# A helical minibinder against a MoaD/ThiS family protein

The binder covers a stretch of β-sheet and the adjoining C-terminal tail on its target, a MoaD/ThiS family protein from Actinomycetes. A tryptophan and two leucines lie exposed on the strands, the tail presents two prolines and a phenylalanine, and charged residues sit around the rim.

Target sequence: MEESLTAVTPGETAPGAVPGGAASSGEGQPAVTVRYWAAARAAAGCAEETFRGGTVGEVLESARAAHSDEPRFDKVLSICSLLLGEQPIGSRSPADVAVAEGDVVEVLPPFAGGTDV

Starting binder, 93 residues: DLSFDFEAFEEMKKELKELFRENGEEEEAELLEELFEEIRRDKDIQRYAKPFLSLYQYYKENGKERTVESARSMLENFKAIIAFWKEERRKAQ

Here is the predicted structure of the unmutated complex.
Amino acid sequence: MEESLTAVTPGETAPGAVPGGAASSGEGQPAVTVRYWAAARAAAGCAEETFRGGTVGEVLESARAAHSDEPRFDKVLSICSLLLGEQPIGSRSPADVAVAEGDVVEVLPPFAGGTDV
Amino acid sequence: DLSFDFEAFEEMKKELKELFRENGEEEEAELLEELFEEIRRDKDIQRYAKPFLSLYQYYKENGKERTVESARSMLENFKAIIAFWKEERRKAQ
């Protein structure tokens, strides 16, 4: 039977999860330039673009959204090496890499030739 | 104040040229040398080259394999950087 345990958390908190993030996140976030090279530049159709976001991941999702009508863009971006300024992101998740106003994300062709899994 | 690591850049050039030559791509090795010299002479181009050098060093420090395909990609990157900056300089004239 049943069990359904009493997994109910008290819902009587007066500050019912105040929506601290209700502010326009796009307006308050850093403006970051995404600079494309080689196949990424060809897929983007431009050398660079500016998007707002708090992380490299957010910025790149905006870039993907802006190029959603070009299926090649997502494929090319997925194999590129990413740098924030002069710092390779490496194995870090782009979602975990914070950005600042005026940062540049460099989208470079993959450097390693294929067995880097 | 411009901290371009010329020693590391020279090491990268030597490895990439060797990769080309080991794979019979002598023309690419010679072109790489020419592009390296052009980057060496121009501090503005060096600024755009720094991310690529940093990526190479990351791969080297982390034991990641570099292949002739890596060398081909870097050659195309250097060509693109140089062409981009020359066009920007021309426009600013």
């Amino acid at each position: 039977m049943e069990e359904s345990l009493t997994a109910v958390t008290p819902g009587e908190t007066a500050p019912g999860a105040v929506p601290g993030g209700a502010a326009s996140s796009g307006e308050g976030q850093p403006a970051v330039t995404v600079r494309y090279w080689a196949a990424a530049r060809a897929a983007a159709g431009c050398a660079e673009e500016t998007f707002r976001g708090g992380t490299v991941g957010e910025v790149l999702e905006s870039a993907r959204a802006a190029h959603s009508d070009e299926p090649r863009f997502d494929k090319v971006l997925s194999i590129c090496s990413l740098l924030l300024g002069e710092q390779p992101i490496g194995s870090r998740s782009p979602a975990d890499v914070a950005v600042a106003e005026g940062d540049v994300v460099e989208v470079l062709p993959p450097f390693a030739g294929g067995t880097d899994v | 104040d411009l901290s371009f690591d010329f020693e590391a850049f020279e090491e990268m050039k030597k490895e990439l040229k060797e990769l080309f030559r080991e794979n019979g791509e002598e023309e690419e090795a010679e072109l790489l040398e020419e592009l390296f010299e052009e980057i060496r002479r121009d501090k503005d181009i060096q600024r755009y080259a720094k991310p690529f050098l940093s990526l190479y060093q990351y791969y080297k420090e982390n034991g990641k394999e570099r292949t002739v395909e890596s060398a081909r990609s870097m050659l195309e990157n250097f060509k693109a950087i140089i062409a981009f900056w020359k066009e920007e300089r021309r426009k600013a004239q």

The binder docks through helices 3 and 4. Its Phe52 rests on target Trp37 and Leu108, while its Leu55, Tyr56, Tyr59, Arg66, Ser70 and Met74 surround target Phe111. Every structure here is a model, and every verdict on binding is computed rather than measured.

## Step 1: Y48N/E69S/N77Q/I81E

Y48N/E69S/N77Q/I81E is predicted to boost binding and becomes the baseline. On helix 4, Glu81 keeps the isoleucine's contact with target Trp37, adding a hydrogen bond to the target's Ala38 backbone and a salt bridge to its Arg41. The longer Gln77 reaches target Ala38 as well as Pro109, and binder Asn48 settles against Trp37. Position 69 stays peripheral. Together the gains plausibly outweigh a lost salt bridge between binder Lys64 and target Asp116.

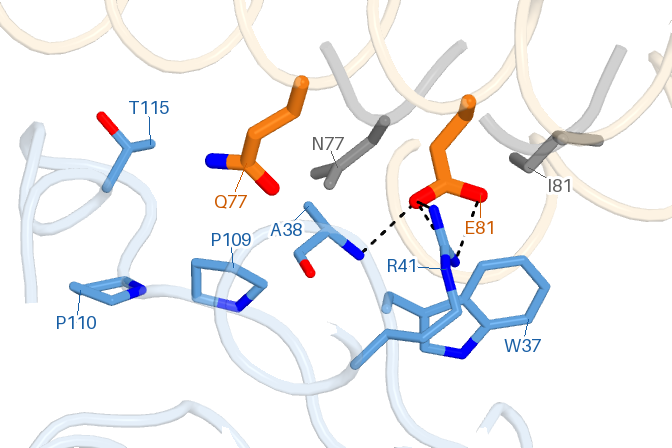
N77Q and I81E, with old side chains gray and new ones orange, beside target Trp37, Ala38, Arg41 and Pro109 in blue. Throughout, dashed lines are the polar contacts of just the one model drawn; the text follows the consensus of the predictions, so the two can differ.

## Step 2: Y56R/Y58V

Predicted binding diminishes sharply with Y56R/Y58V. In the baseline, these helix 3 tyrosines lie against target Phe111 and the target's Pro88 and Gly90, respectively. The variant cannot be placed reliably, perhaps because neither a flexible arginine nor a short valine replaces a broad ring.

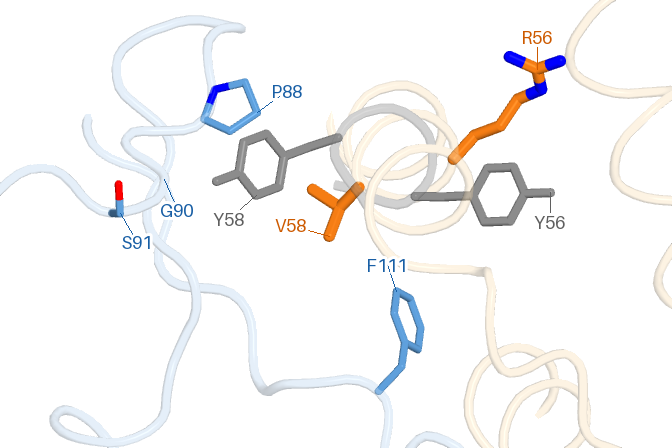
Y56R and Y58V with target Pro88, Gly90, Ser91 and Phe111.

## Step 3: K50R/L55F/R66S/F84Y

K50R/L55F/R66S/F84Y is also predicted to diminish binding greatly, and yields no trustworthy pose. Binder Leu55 normally fits among target Ser81, Leu108 and Phe111, where phenylalanine may be too bulky. However, binder Lys50, Arg66 and Phe84 also have target partners (Glu86, Phe111 and Arg41), so the cause stays open.

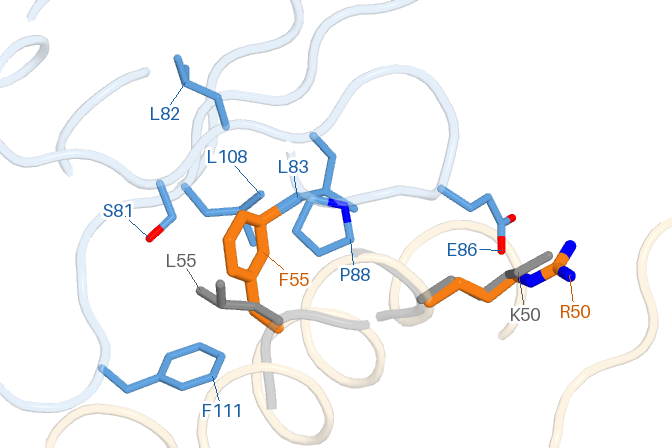
L55F and K50R with target Ser81, Glu86, Leu108 and Phe111.

## Step 4: D1S/S54R

The pair D1S/S54R is predicted to boost binding and is carried forward. On helix 3, Ser54 only grazes the target, whereas arginine lies along target Leu83 and forms a salt bridge with target Glu86. A long aliphatic stem with a positive tip suits those neighbours. Binder Ser1 merely brushes Glu86, making it the less likely contributor.

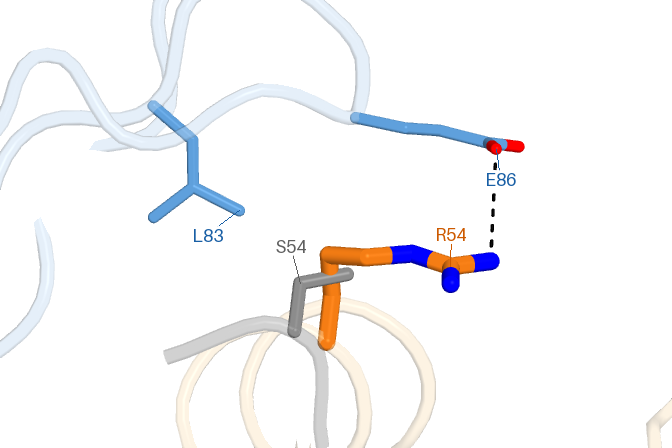
S54R with target Leu83 and Glu86.

## Step 5: Y58S/Y59F

With Y58S/Y59F, binding is predicted to diminish. Binder Ser58 still meets target Pro88 but no longer reaches Gly90, while binder Phe59 stays on target Phe111. The binder's Arg66 and Gln77 also lose target Phe111 and Pro109, respectively, suggesting a looser hold on both loop and tail.

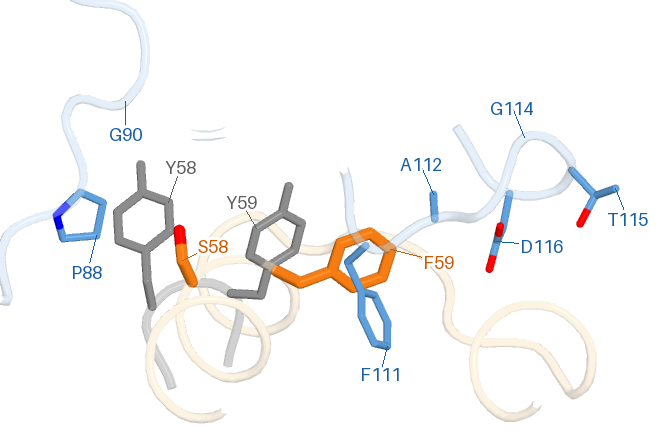
Y58S and Y59F with target Pro88, Gly90, Phe111 and Ala112.

## Step 6: F52W/Y56E/E65R/F84L

F52W/Y56E/E65R/F84L strongly diminishes predicted binding. Binder Trp52 leaves target Trp37 for the tail, binder Glu56 trades contact with Phe111 for a place near the like-charged target Asp116, and binder Leu84 scarcely reaches target Arg41. The pose shifts, and the binder's Leu55, Tyr59 and Ser70 all release Phe111. Disruption of that pocket probably accounts for much of the loss.

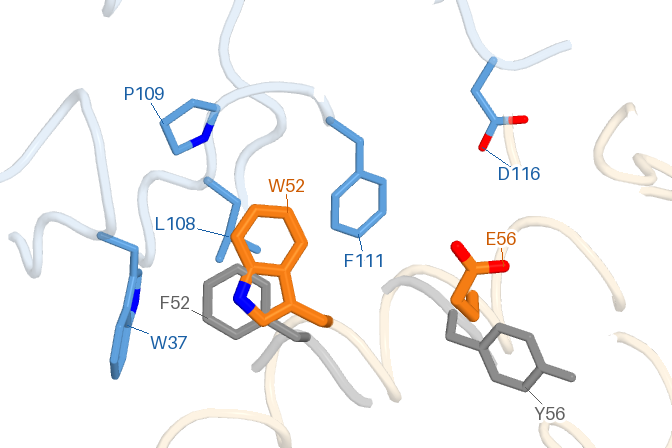
F52W and Y56E with target Trp37, Leu108, Phe111 and Asp116.

## Step 7: F52Y/R54Q

F52Y/R54Q is expected to diminish binding. Both new side chains keep their packing partners, but neutral Gln54 cannot form the salt bridge to target Glu86. Placing a hydroxyl against the hydrophobic target Trp37 and Leu108 may carry a further cost.

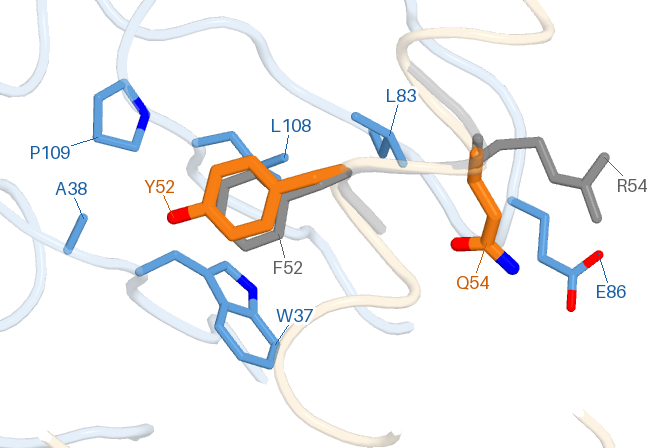
R54Q and F52Y with target Trp37, Leu83, Glu86 and Leu108.

## Step 8: S73N/E88D

Two helix 4 mutations, S73N/E88D, are predicted to boost binding and join the baseline. Position 73 moves its hydrogen bond from the backbone of target Pro110 to that of Phe111. Binder Asp88, unlike the glutamate before it, pairs with target Arg41, which gives up its bridge to binder Glu81. The benefit may come from new packing nearby: binder Ala80 meets target Ala38, and binder Phe84 meets both Ala38 and Ala42.

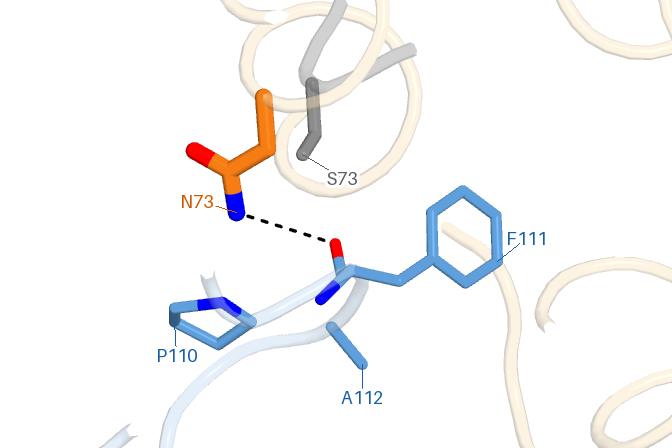
S73N with target Pro110, Phe111 and Ala112.

## Step 9: Y59H/Q77R

Y59H/Q77R is predicted to diminish binding severely, leaving the docking uncertain. In the baseline, Tyr59 covers target Phe111 and Ala112, and Gln77 fits between target Ala38 and Pro109 while bonding to the Pro110 backbone. Histidine offers less hydrophobic surface, and arginine may be too large and charged for the glutamine's slot.

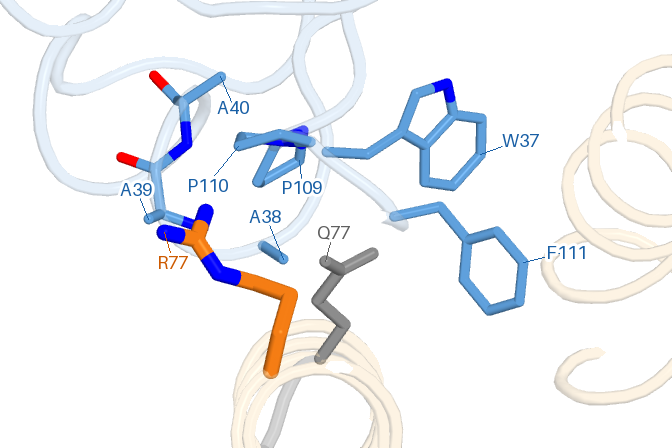
Q77R, laid onto the baseline pose, with target Ala38, Ala39, Pro109 and Pro110.

## Step 10: N48G/S70D

Modelled binding is greatly diminished by N48G/S70D. Binder Gly48 all but loses target Trp37, and binder Asp70 puts a carboxylate against target Phe111 and Ala112, where shedding water is probably costly. A new salt bridge joins binder Lys50 to target Glu86, but the one between binder Asp88 and target Arg41 disappears.

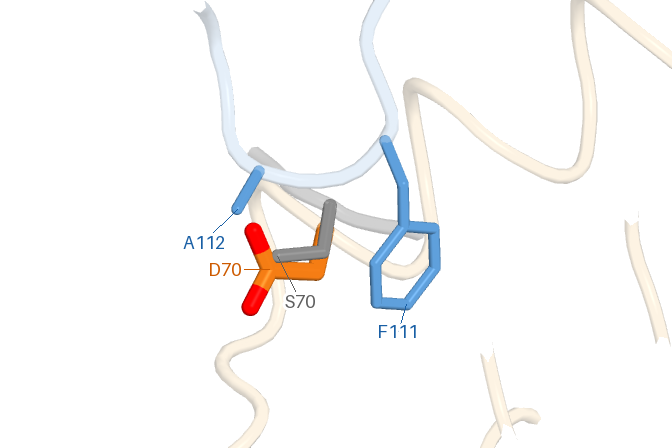
S70D with target Phe111 and Ala112.

## Step 11: A49F/A80I

A49F/A80I is predicted to boost binding greatly and gives the new baseline. On helix 4, Ile80 extends the alanine's contact with target Ala38 to Ala39, a sensible match of a branched hydrophobe to two methyl groups. Binder Gln77 now bonds to the target's Ala39 backbone, and binder Arg54 gains target Pro88. Phe49 makes no lasting contact with the target, though it could help through the binder's own packing.

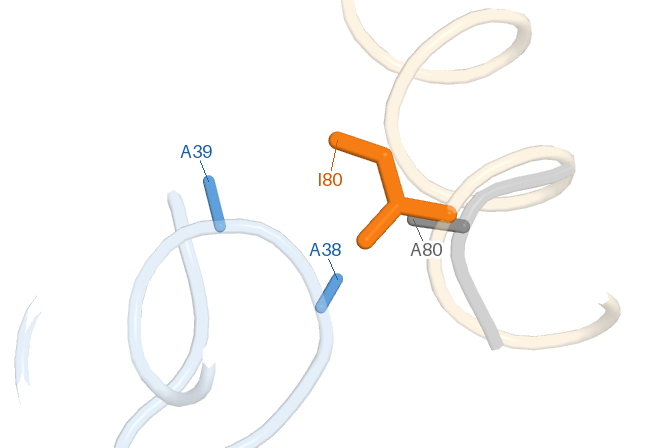
A80I with target Ala38 and Ala39.

## Step 12: E18K/K43P

E18K/K43P leaves predicted binding essentially unchanged and is not retained. These positions, in binder helices 1 and 3, do not engage the target before or after mutation, which may be why even a charge reversal and a proline are tolerated.

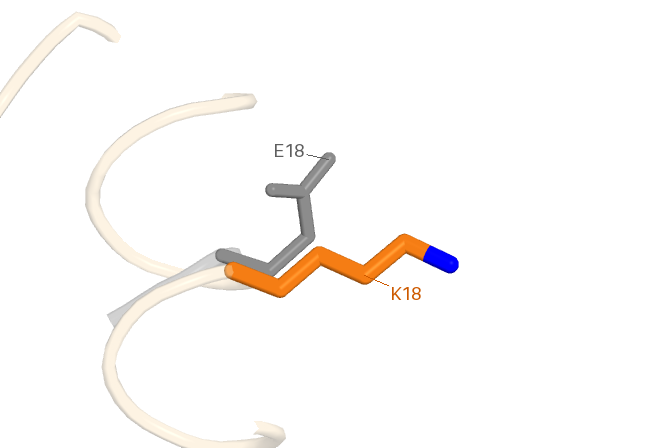
E18K, with no target residue near enough to draw.

## Step 13: R54E/N73S/F78M/E81D

Under R54E/N73S/F78M/E81D, binding is predicted to diminish steeply, and no dependable pose emerges. Baseline Arg54 lies on target Leu83 and Pro88 and bonds to the Glu86 backbone, so glutamate would presumably set acid against acid. Shortening binder residues 73 and 81 may also break their hydrogen bonds to target Pro110 and Ala38. Binder Phe78 has no stable target contact to lose.

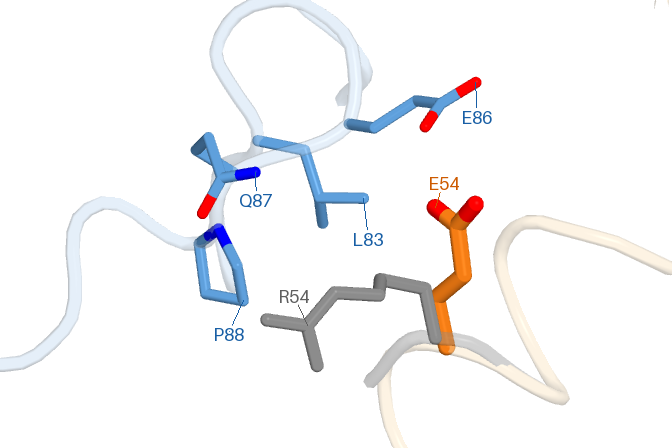
R54E, laid onto the baseline pose, with target Leu83, Glu86 and Pro88.

## Step 14: F9L/K64F/R66M/Q77N

F9L/K64F/R66M/Q77N diminishes computed binding. Binder Met66 and Asn77 keep their predecessors' partners, position 64 moves from target Val117 to Ala112, and position 9 stays out of the interface. Binder Asn73 loses a hydrogen bond to the target's tail, but binder Ser70 gains one, so the contacts do not clearly explain the result.

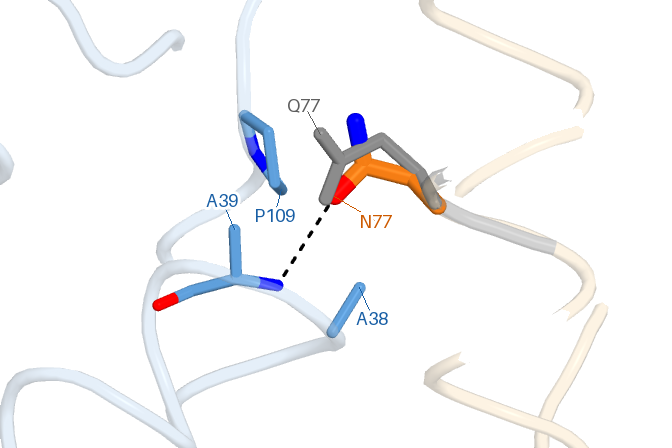
Q77N with target Ala38, Ala39 and Pro109.

## Step 15: F52R/K64Q/S70T/E81Q

The prediction for F52R/K64Q/S70T/E81Q is greatly diminished binding. Binder Arg52 gains a hydrogen bond to the target's Pro109 backbone but brings a charge among target Trp37, Leu108 and Phe111, probably a poor exchange. Binder Gln64 loses target Val117, and the binder's Asn48 and Pro51 come off Trp37. Its Thr70 and Gln81 keep most of the earlier contacts.

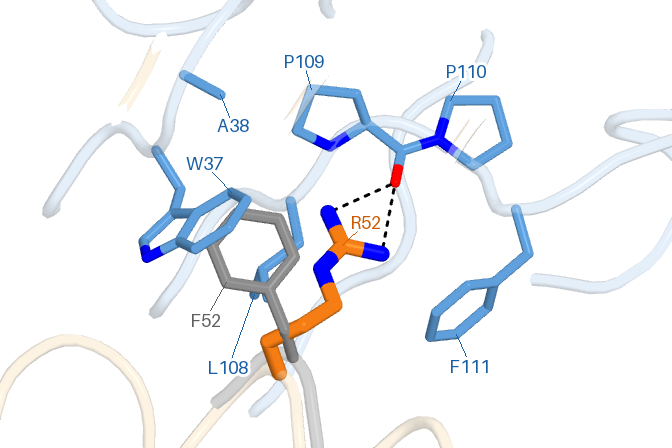
F52R with target Trp37, Leu108, Pro109 and Phe111.

## Step 16: N48Y/L55D/S70Q/Q77M

N48Y/L55D/S70Q/Q77M is predicted to diminish binding heavily, and the binder docks differently. Its Asp55 meets target Ala112 instead of Ser81 and Phe111, its Tyr48 loses target Trp37, and its Met77 lacks the glutamine's hydrogen bond. Putting a charge in the pocket for Phe111 is one plausible cause.

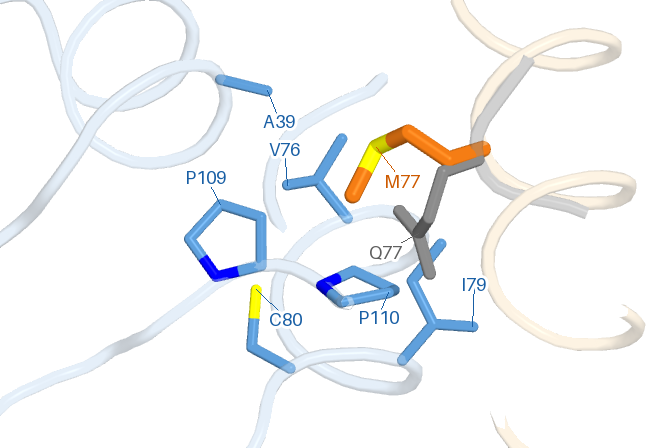
Q77M, with the old binder laid onto the new pose, beside target Ala39, Ile79 and Pro109.

## Step 17: N62P/S70G

N62P/S70G is expected to diminish binding by a wide margin. Binder Ser70 sits against target Phe111 and Ala112, which glycine only skims, and binder Arg54 loses target Pro88. Position 62 does not engage the target, but proline and glycine both tend to destabilize helices, so the binder's fold may suffer too.

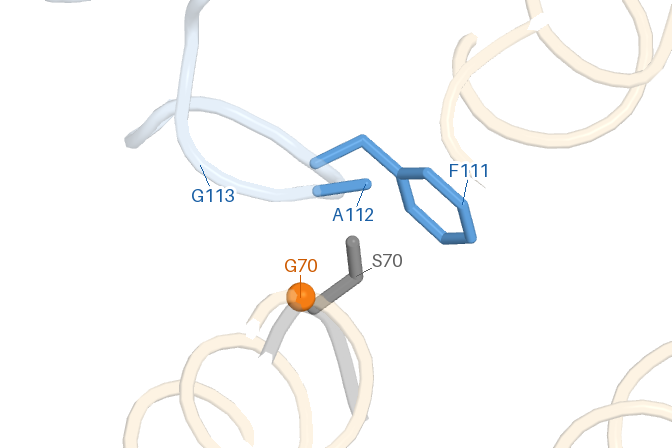
S70G with target Phe111, Ala112 and Gly113.

## The best design and what the target wants

The best design comes from step 11 and carries D1S/Y48N/A49F/S54R/E69S/S73N/N77Q/A80I/I81E/E88D. Its modelled interface is confident, and its predicted binding is far better than at the start.

Final sequence: SLSFDFEAFEEMKKELKELFRENGEEEEAELLEELFEEIRRDKDIQRNFKPFLRLYQYYKENGKERTVSSARNMLEQFKIEIAFWKEDRRKAQ

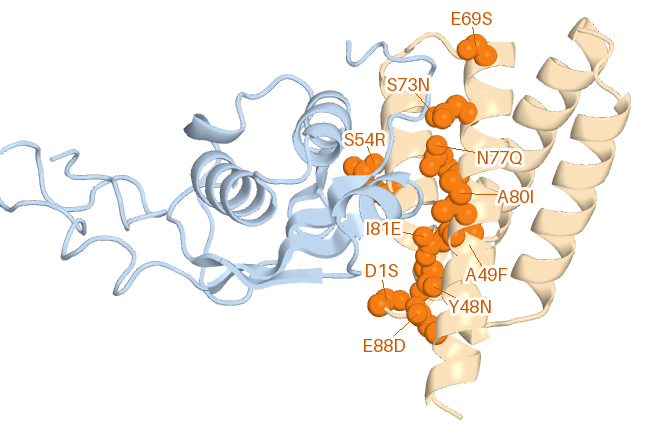
The final complex, with the target pale blue, the binder pale orange and side chains that differ from the start as orange spheres.

Because mutations always come in groups, preferences at single positions are inferences. The predictions favor a largely hydrophobic pocket for target Phe111, built from binder Leu55, Tyr56, Tyr59 and Met74 with a small serine at 70. They also favor phenylalanine at 52 on target Trp37 and Leu108, tyrosine at 58 on target Pro88, and isoleucine at 80 over target Ala38 and Ala39.

Around this core, they favor arginine at 54 beside target Glu86, aspartate at 88 opposite target Arg41, and binder Asn73, Gln77 and Glu81 bonding to the target's backbone. They disfavor new charges at binder positions 52, 55, 56 and 70, an acid at 54, smaller replacements for the interface tyrosines, and helix breakers near the pocket.